User: The target is a bacterial BrnT family toxin: MKIEYAPDKAAANSSNHEGVTFEEAKQVLLDPYVLTREDVDADGEQRFVSLGMGDKGRILIVVWTLRGDFVRLISAWKANQPQKKRYEQQF
The starting antibody Fv is: VH: QVQLVQSGAEVKKPGASVKVSCKASGYTFALSYFHWVRQAPGQGLEWMGRILPISDFTKYAPRLQDRVTMTRDTSTSTVYMELSSLRSEDTAVYYCARTLAQSSFYWGQGTTVTVSS VL: DVVMTQSPLSLPVTLGQPASISCKSSQSIVQGLFDSFLNWFQQRPGQSPRRLIYEVSKRDSGVPDRFSGSGSGTDFTLKISRVEAEDVGVYYCMQERNGRLTFGQGTRLEIK

Modelled complex:
Amino acid sequence: MKIEYAPDKAAANSSNHEGVTFEEAKQVLLDPYVLTREDVDADGEQRFVSLGMGDKGRILIVVWTLRGDFVRLISAWKANQPQKKRYEQQF
Amino acid sequence: QVQLVQSGAEVKKPGASVKVSCKASGYTFALSYFHWVRQAPGQGLEWMGRILPISDFTKYAPRLQDRVTMTRDTSTSTVYMELSSLRSEDTAVYYCARTLAQSSFYWGQGTTVTVSS
Amino acid sequence: DVVMTQSPLSLPVTLGQPASISCKSSQSIVQGLFDSFLNWFQQRPGQSPRRLIYEVSKRDSGVPDRFSGSGSGTDFTLKISRVEAEDVGVYYCMQERNGRLTFGQGTRLEIK
């Protein structure tokens, strides 16, 4: 599986979301405890929202989609407190 | 179109093992959960366990955990369920099912496993 | 640990009449962003199961609008507004919790 992102979106994400990079966010998709839901409002393309652990030990929200053979990252940011509690309830 | 294609029917003797395959189409294989669910003749659906292929993470039903093993081959987009020490009560149709999120849930065509002497 | 209990287990229905199937969960199903939700499946004779309803009340793709789901907490219902001959089969409610799937016992719908 290959994970990609648009360079301009990656730069904007880090700037807009407290320095969360798409490289950190990739690890959420590899988290065995990841929680994922589909965003049914995505017209023409499915979007997914994942809650999981990034590679710096932070619990993140990652928005992503499928593009041909790849996973495309759209945005990522730190989970809020209710979301962190939801993730932590799995332990 | 998403498809799950399972291996063909099997006839086994008590005490043997069976390994059923489930080949998935599409590139979401690694991020999809694959469940195995069986159905004995005239009975309801029994969850056996699941695998997440990207991490090889598995969860098994407690009643089966010492006899079931689930594996995957990412190069062929295939998951496997192996059930050992077969008994006549393991006679069932074995289904794989694929989920990615709450809005997708696809079933394979089923694999009949008959355990008889 | 979750037990899903369906009633009735056998449901003979006259063509064109409504049908209703109940599902009770032993634990409350709380609807949150990443929480599990109640699903309904149909299994026609000799076929794999097919999902009808997810997230309590949302119809899956291609499911006729005569099927509807409702409920909250521990009590959930599948309704068929007008039963057709093709609706014969077994209906299951299902919940996913922490990666485990739990099915109800099934309700066999028959045309009388």
């Amino acid at each position: 599986m290959k994970i990609e992102y648009a360079p301009d979106k990656a730069a904007a994400n880090s700037s807009n979301h407290e320095g969360v990079t798409f490289e950190e966010a990739k690890q959420v998709l590899l988290d065995p405890y990841v929680l994922t839901r589909e965003d049914v409002d995505a017209d023409g393309e499915q979007r997914f929202v994942s809650l999981g652990m990034g590679d710096k030990g932070r619990i993140l929200i990652v928005v992503w989609t499928l593009r041909g053979d790849f996973v495309r990252l759209i945005s990522a940011w730190k989970a809020n407190q209710p979301q962190k509690k939801r993730y932590e309830q799995q332990f | 179109q998403v498809q799950l294609v399972q291996s063909g029917a099997e006839v086994k003797k008590p005490g043997a093992s069976v390994k059923v395959s489930c080949k998935a189409s599409g590139y979401t294989f690694a991020l999809s959960y694959f469940h195995w669910v069986r159905q004995a003749p005239g009975q309801g659906l029994e969850w056996m366990g699941r695998i997440l292929p990207i991490s090889d993470f598995t969860k098994y039903a407690p009643r089966l955990q010492d006899r079931v093993t689930m594996t995957r081959d990412t190069s062929t987009s295939t998951v496997y369920m192996e059930l050992s020490s077969l008994r006549s009560e393991d006679t069932a149709v074995y289904y794989c099912a694929r989920t990615l999120a709450q809005s997708s849930f696809y079933w394979g065509q089923g694999t009949t496993v008959t355990v008889s002497s | 640990d979750v037990v899903m209990t369906q009633s009735p287990l056998s449901l003979p229905v006259t063509l064109g009449q409504p049908a209703s199937i109940s599902c009770k969960s032993s634990q409350s199903i709380v609807q949150g962003l990443f929480d599990s939700f109640l699903n309904w499946f149909q299994q026609r004779p000799g076929q794999s199961p097919r999902r009808l309803i997810y997230e309590v009340s949302k119809r899956d793709s291609g499911v006729p609008d005569r099927f509807s789901g409702s409920g909250s907490g521990t009590d959930f219902t599948l309704k068929i507004s007008r039963v057709e001959a093709e609706d014969v089969g077994v209906y299951y409610c299902m919940q996913e919790r922490n990666g485990r799937l739990t099915f109800g016992q099934g309700t066999r719908l028959e045309i009388k």
Where do they meet?

Expert: The heavy chain covers target M1, L29 to Y33, T36 to E38, F48, W64 and L66. The light chain reaches target R37, R86 and a hydrophobic patch around L35, V49, L51 and I61. Numbering is sequential along each chain. The structures and binding effects, however plausible, are computed rather than measured.

User: What does light-chain R97F, in CDR-L3, do?

Expert: It is predicted to boost binding. The arginine has no stable target contact, and the phenylalanine only grazes target R86 and Q89. However, neighbouring light-chain N98 gains a hydrogen bond to target R86 and packing against Q90, while heavy-chain Q102 loses packing against target E38. Removing a positive charge near R86 may help the loop settle. This candidate becomes the working design.

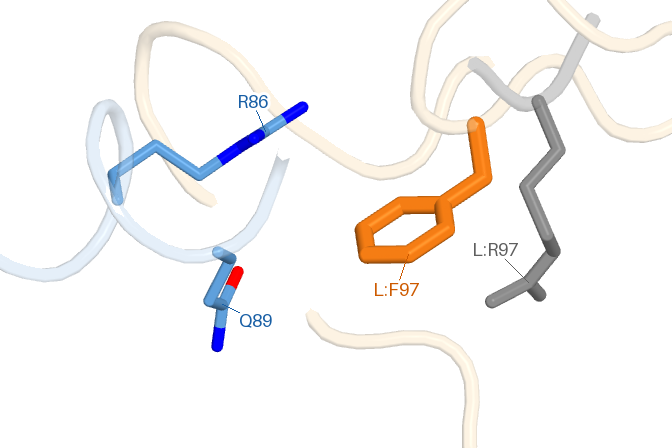
Light-chain R97F beside target R86 and Q89, with the old side chain gray, the new one orange and target residues blue. These views use one predicted model apiece and draw its polar contacts as dashes; some don't hold up in repeat predictions, and the text doesn't count them.

User: And light-chain F97I at the same position?

Expert: Predicted affinity decreases. Isoleucine loses the glancing contact with target R86 and Q89, and light-chain N98 loses its bond to R86, although heavy-chain Y33 gains one to the target P32 backbone. Position 97 may therefore act through its neighbour. Phenylalanine stays.

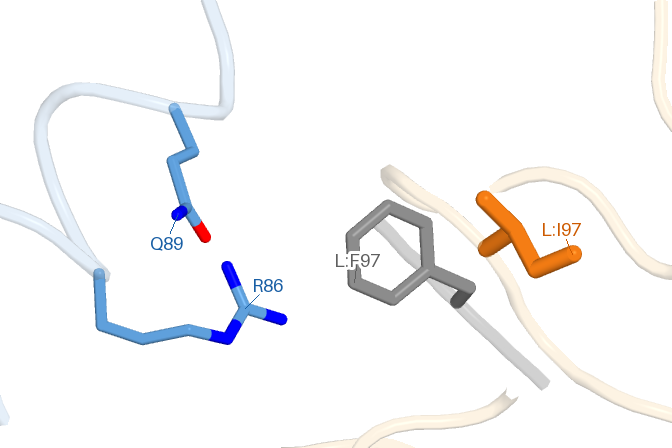
Light-chain F97I beside target R86 and Q89.

User: How does heavy-chain Q102T, in CDR-H3, fare?

Expert: It is predicted to weaken binding. Glutamine lies against target R37 and hydrogen-bonds to the E38 backbone. Threonine, probably too short to do the same, only brushes T36 and R37. The bond from light-chain N98 to target R86 also goes, and glutamine is kept.

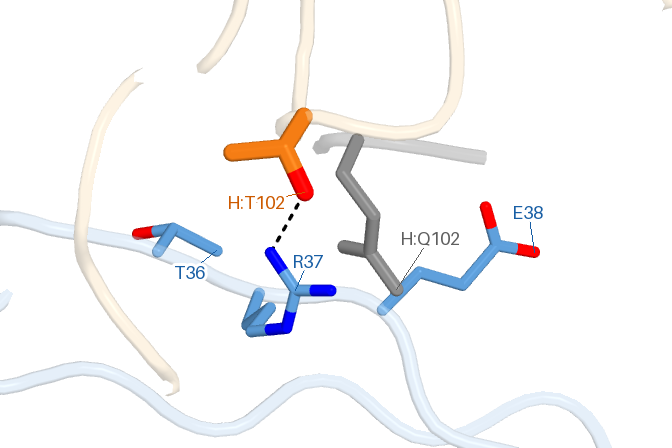
Heavy-chain Q102T with target T36, R37 and E38.

User: What if heavy-chain Q102T comes with light-chain G32S, in CDR-L1?

Expert: Predicted affinity is much lower than the working design's, so neither is adopted. Threonine again loses glutamine's contacts, while serine trades glycine's faint contact with target R37 for one with R86. Light-chain E55 loses its salt bridge to target R37, and heavy-chain S103 its packing against target E38. Since Q102T alone costs less, serine appears to add harm in this pairing.

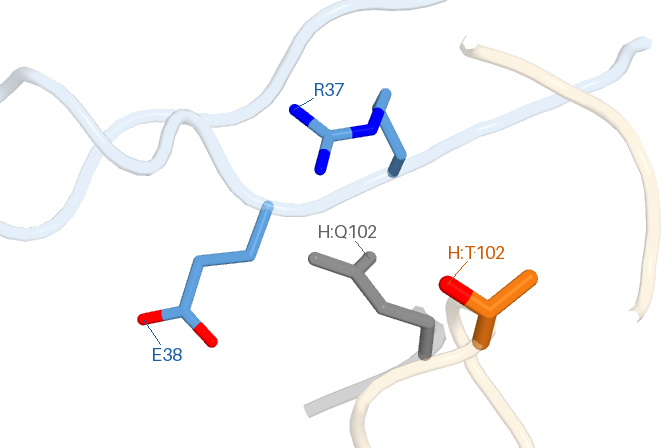
Heavy-chain Q102T in the paired candidate, with target R37 and E38.

User: What about light-chain N98K, in CDR-L3?

Expert: This substitution is predicted to diminish binding. Asparagine hydrogen-bonds to target R86 and rests against Q90, whereas lysine merely skims Q89 and Q90. Its positive side chain cannot accept a hydrogen bond from arginine, which likely outweighs heavy-chain Q102 regaining packing against target E38. Asparagine remains.

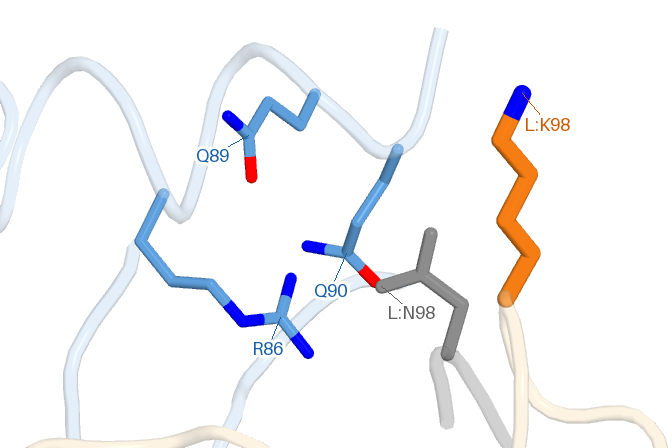
Light-chain N98K with target R86, Q89 and Q90.

User: Does heavy-chain F57D, in CDR-H2, change anything?

Expert: Predicted affinity is about the same. Phenylalanine sits against target P32 and Y33, while aspartate keeps only P32, and heavy-chain L100 loses contact with target W64. The ring seems dispensable here, but the working design is unchanged.

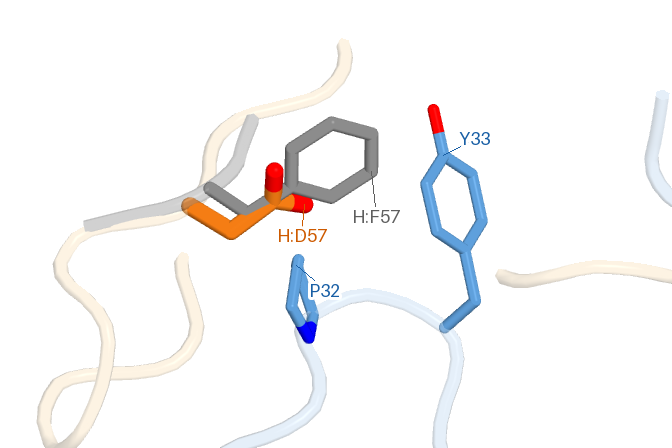
Heavy-chain F57D beside target P32 and Y33.

User: And heavy-chain L52Y, in the same loop?

Expert: Predicted affinity increases. Leucine rests on target P32, whereas tyrosine lies against V34 and hydrogen-bonds to the L29 backbone. A longer side chain with a polar tip plausibly suits this mix of nonpolar surface and accessible backbone, even though heavy-chain L100 loses contact with target W64. L52Y joins the working design.

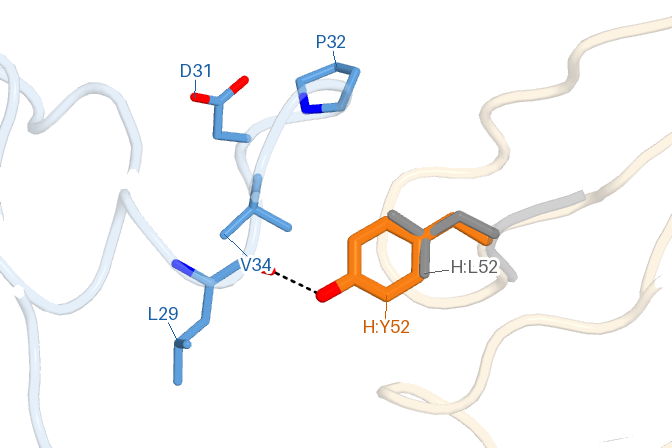
Heavy-chain L52Y with target L29, D31, P32 and V34.

User: What happens with heavy-chain S103G, in CDR-H3?

Expert: It is predicted to weaken binding greatly. Serine both hydrogen-bonds to target E38 and nestles against it, while glycine hardly reaches it. Heavy-chain Q102 also loses its hold on target R37 and the E38 backbone, and heavy-chain A30 leaves target M1. Losing the hydroxyl and adding flexibility may unsettle the loop. Serine stays.

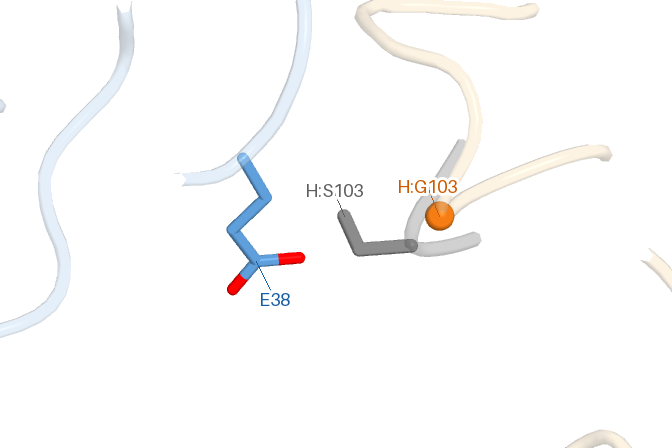
Heavy-chain S103G beside target E38.

User: How about heavy-chain L31D, in CDR-H1?

Expert: Predicted affinity decreases sharply, so leucine is retained. It packs against target M1 and W64, a nonpolar spot where burying a charge would probably be costly. The candidate cannot be placed reliably on the target, so the aspartate's contacts are unknown.

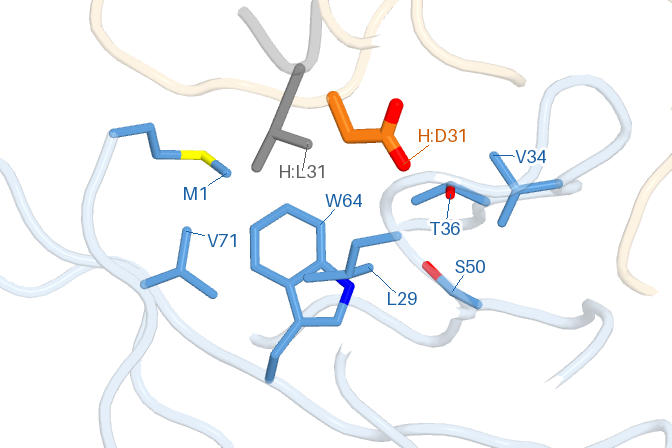
Heavy-chain L31D overlaid on the earlier design's pose, with target residues including M1, L29 and W64.

User: What does heavy-chain Q102R do in CDR-H3?

Expert: Predicted affinity is lower. Arginine finds no lasting contact, giving up glutamine's packing against target R37 and E38 and its backbone hydrogen bond. Together with threonine, this suggests that length alone is insufficient and that the neutral amide fits particularly well. Glutamine stays.

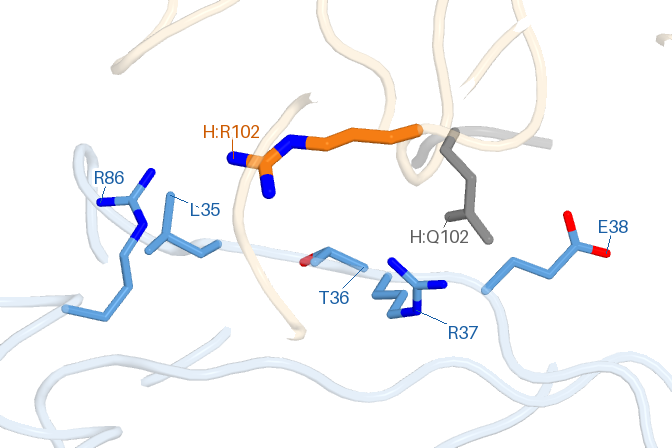
Heavy-chain Q102R with target L35 to E38 and R86.

User: And next door, heavy-chain A101G?

Expert: Predicted binding holds roughly steady. Alanine's packing against target T36, R37, E38 and F48 fades to light contact, and heavy-chain S103 and light-chain N98 lose some packing too. New backbone hydrogen bonds may compensate, from heavy-chain S103 to target E38 and from light-chain F34 to target R86. The working design keeps alanine.

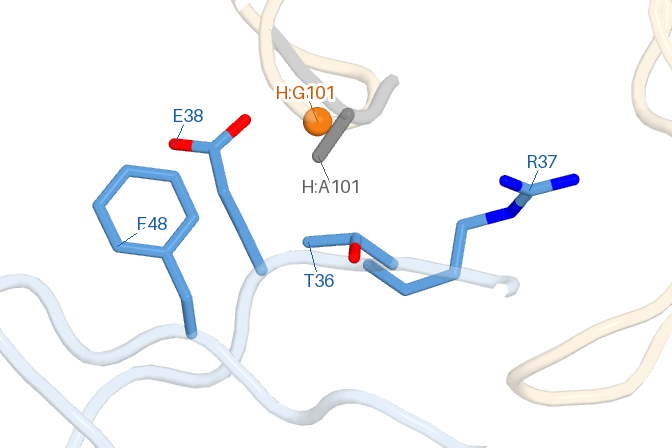
Heavy-chain A101G with target T36, R37, E38 and F48.

User: What comes of pairing heavy-chain Y33F, in CDR-H1, with heavy-chain F57H, in CDR-H2?

Expert: Together they are predicted to strengthen binding. Position 33 exchanges a hydrogen bond to the target V34 backbone for packing against V34. Histidine preserves the packing against target P32 and Y33 and adds a hydrogen bond to that tyrosine. Heavy-chain R50 also bonds to the target P32 backbone, while heavy-chain T28 and L31 gain contact with target M1 and L29, respectively. Both loops seem to fit more closely, though neither substitution can be credited alone. Both enter the working design.

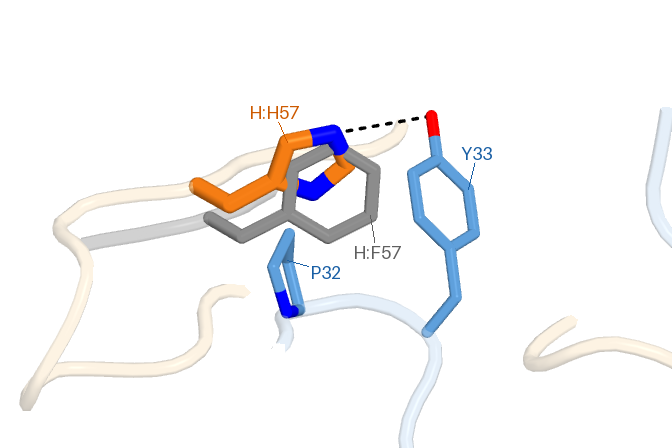
Heavy-chain F57H beside target P32 and Y33.

User: How does heavy-chain L100F, in CDR-H3, compare?

Expert: Predicted affinity is essentially unchanged. Phenylalanine keeps leucine's contacts with target F48 and W64 and adds L66, while heavy-chain F33 picks up target P32. The contacts do not explain why this brings no gain. Leucine remains.

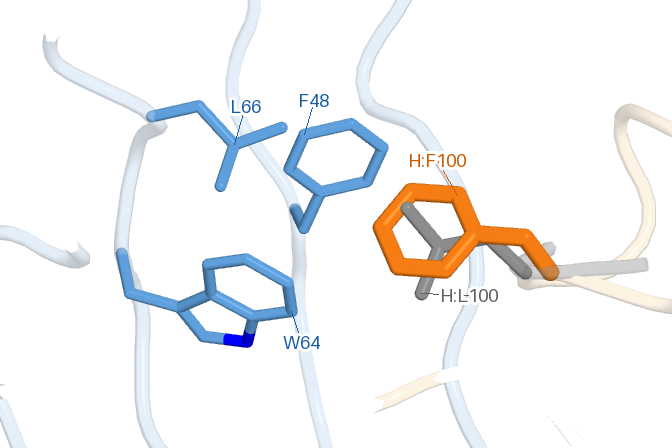
Heavy-chain L100F with target F48, W64 and L66.

User: What about heavy-chain Y27K, in CDR-H1, with light-chain F34Y, in CDR-L1?

Expert: Predicted affinity stays similar, although the pose shifts. Lysine only grazes target M1, L66 and G68, where tyrosine rested on L66. Light-chain residue 34 leaves the patch around target L35, V49, L51 and I61 for R86, perhaps because a hydroxyl suits that patch poorly. Heavy-chain contacts with target M1, L29 and F48 thin out. Possibly offsetting this, heavy-chain K59 bonds to target Y33 and light-chain F37 meets target L35. Neither substitution is kept.

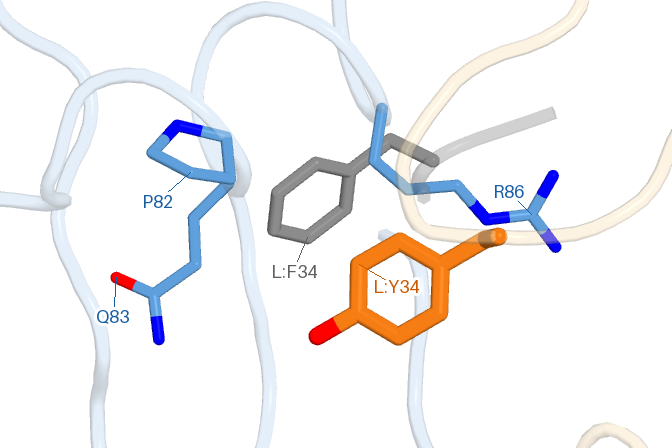
Light-chain F34Y with target P82, Q83 and R86, the old binder overlaid on the new pose.

User: Back in CDR-L3, what does light-chain F97L do?

Expert: It leaves predicted binding about level. Leucine loses the faint contact with target R86 and Q89, but the bond from light-chain N98 to R86 survives, unlike with isoleucine in an earlier background. An aromatic ring appears unnecessary, though phenylalanine stays.

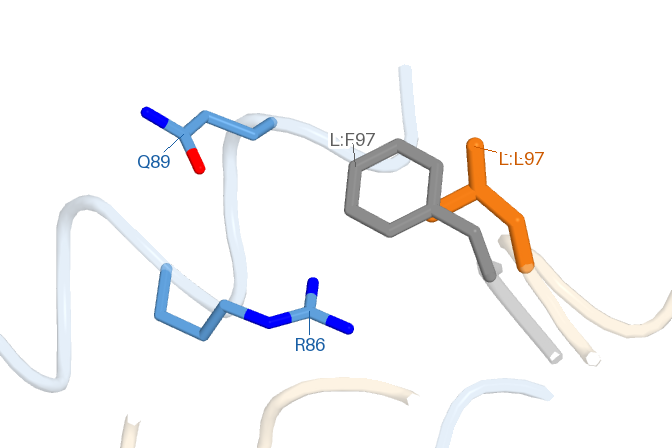
Light-chain F97L beside target R86 and Q89.

User: And light-chain D35K, in CDR-L1?

Expert: Predicted affinity hardly moves. Aspartate's salt bridge with target R86 gives way to a glancing lysine contact, and heavy-chain T28 loses target M1. The bridge may contribute little overall, as is common when water competes for the charges. Aspartate is retained.

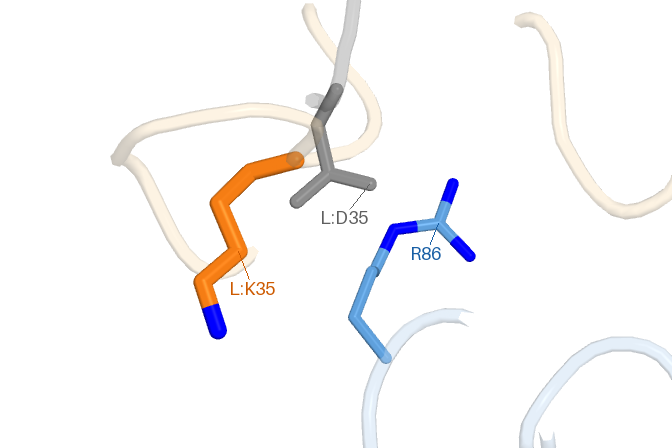
Light-chain D35K beside target R86.

User: What happens with heavy-chain F33P, in CDR-H1, plus light-chain F97P, in CDR-L3?

Expert: The pair is predicted to diminish binding greatly. Neither proline holds a target contact, so packing against V34 and the light touch on R86 and Q89 disappear. Heavy-chain T28, L31 and S103 also lose packing against target M1, L29 and E38, respectively. Proline may distort either loop, but the effects cannot be separated. Neither is adopted.

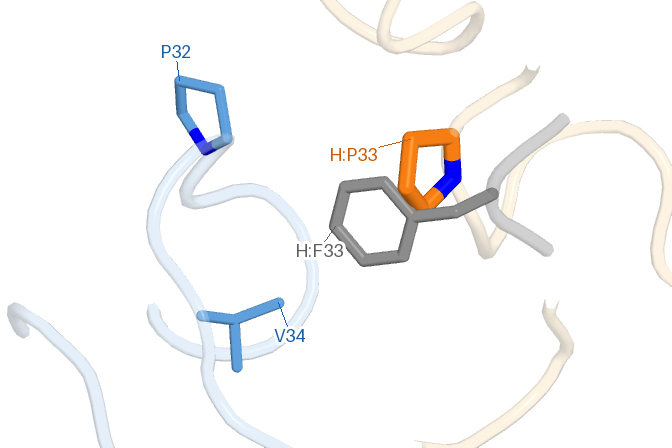
Heavy-chain F33P beside target P32 and V34.

User: Which design comes out best overall?

Expert: The one carrying light-chain R97F and heavy-chain Y33F, L52Y and F57H. Its predicted affinity is much higher than the starting design's, and its interface is modelled with confidence.
Its sequence is: VH: QVQLVQSGAEVKKPGASVKVSCKASGYTFALSFFHWVRQAPGQGLEWMGRIYPISDHTKYAPRLQDRVTMTRDTSTSTVYMELSSLRSEDTAVYYCARTLAQSSFYWGQGTTVTVSS VL: DVVMTQSPLSLPVTLGQPASISCKSSQSIVQGLFDSFLNWFQQRPGQSPRRLIYEVSKRDSGVPDRFSGSGSGTDFTLKISRVEAEDVGVYYCMQEFNGRLTFGQGTRLEIK

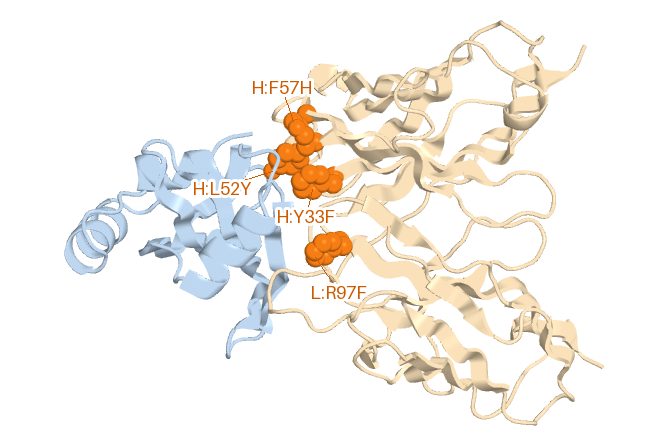
The whole final complex, with the target pale blue, the binder pale orange and side chains that differ from the start as orange spheres.

User: What does this target want from a binder?

Expert: The predictions favor a nonpolar heavy-chain L31 against target M1 and W64, and neutral hydrogen-bonding side chains, heavy-chain Q102 and S103, at target R37 and E38. Along target L29 to V34, they favor rings that pack and sometimes also hydrogen-bond: heavy-chain Y52, plus F33 and H57 as a pair. Near target R86, they favor light-chain N98 beside phenylalanine or leucine at 97.

Heavy-chain 100 and 101 and light-chain 35 tolerate the substitutions tried, without predicted gain. The predictions argue against aspartate at heavy-chain 31, threonine or arginine at 102 and glycine at 103, and against arginine or isoleucine at light-chain 97 and lysine at 98. They also disfavor the paired prolines, and light-chain G32S alongside heavy-chain Q102T.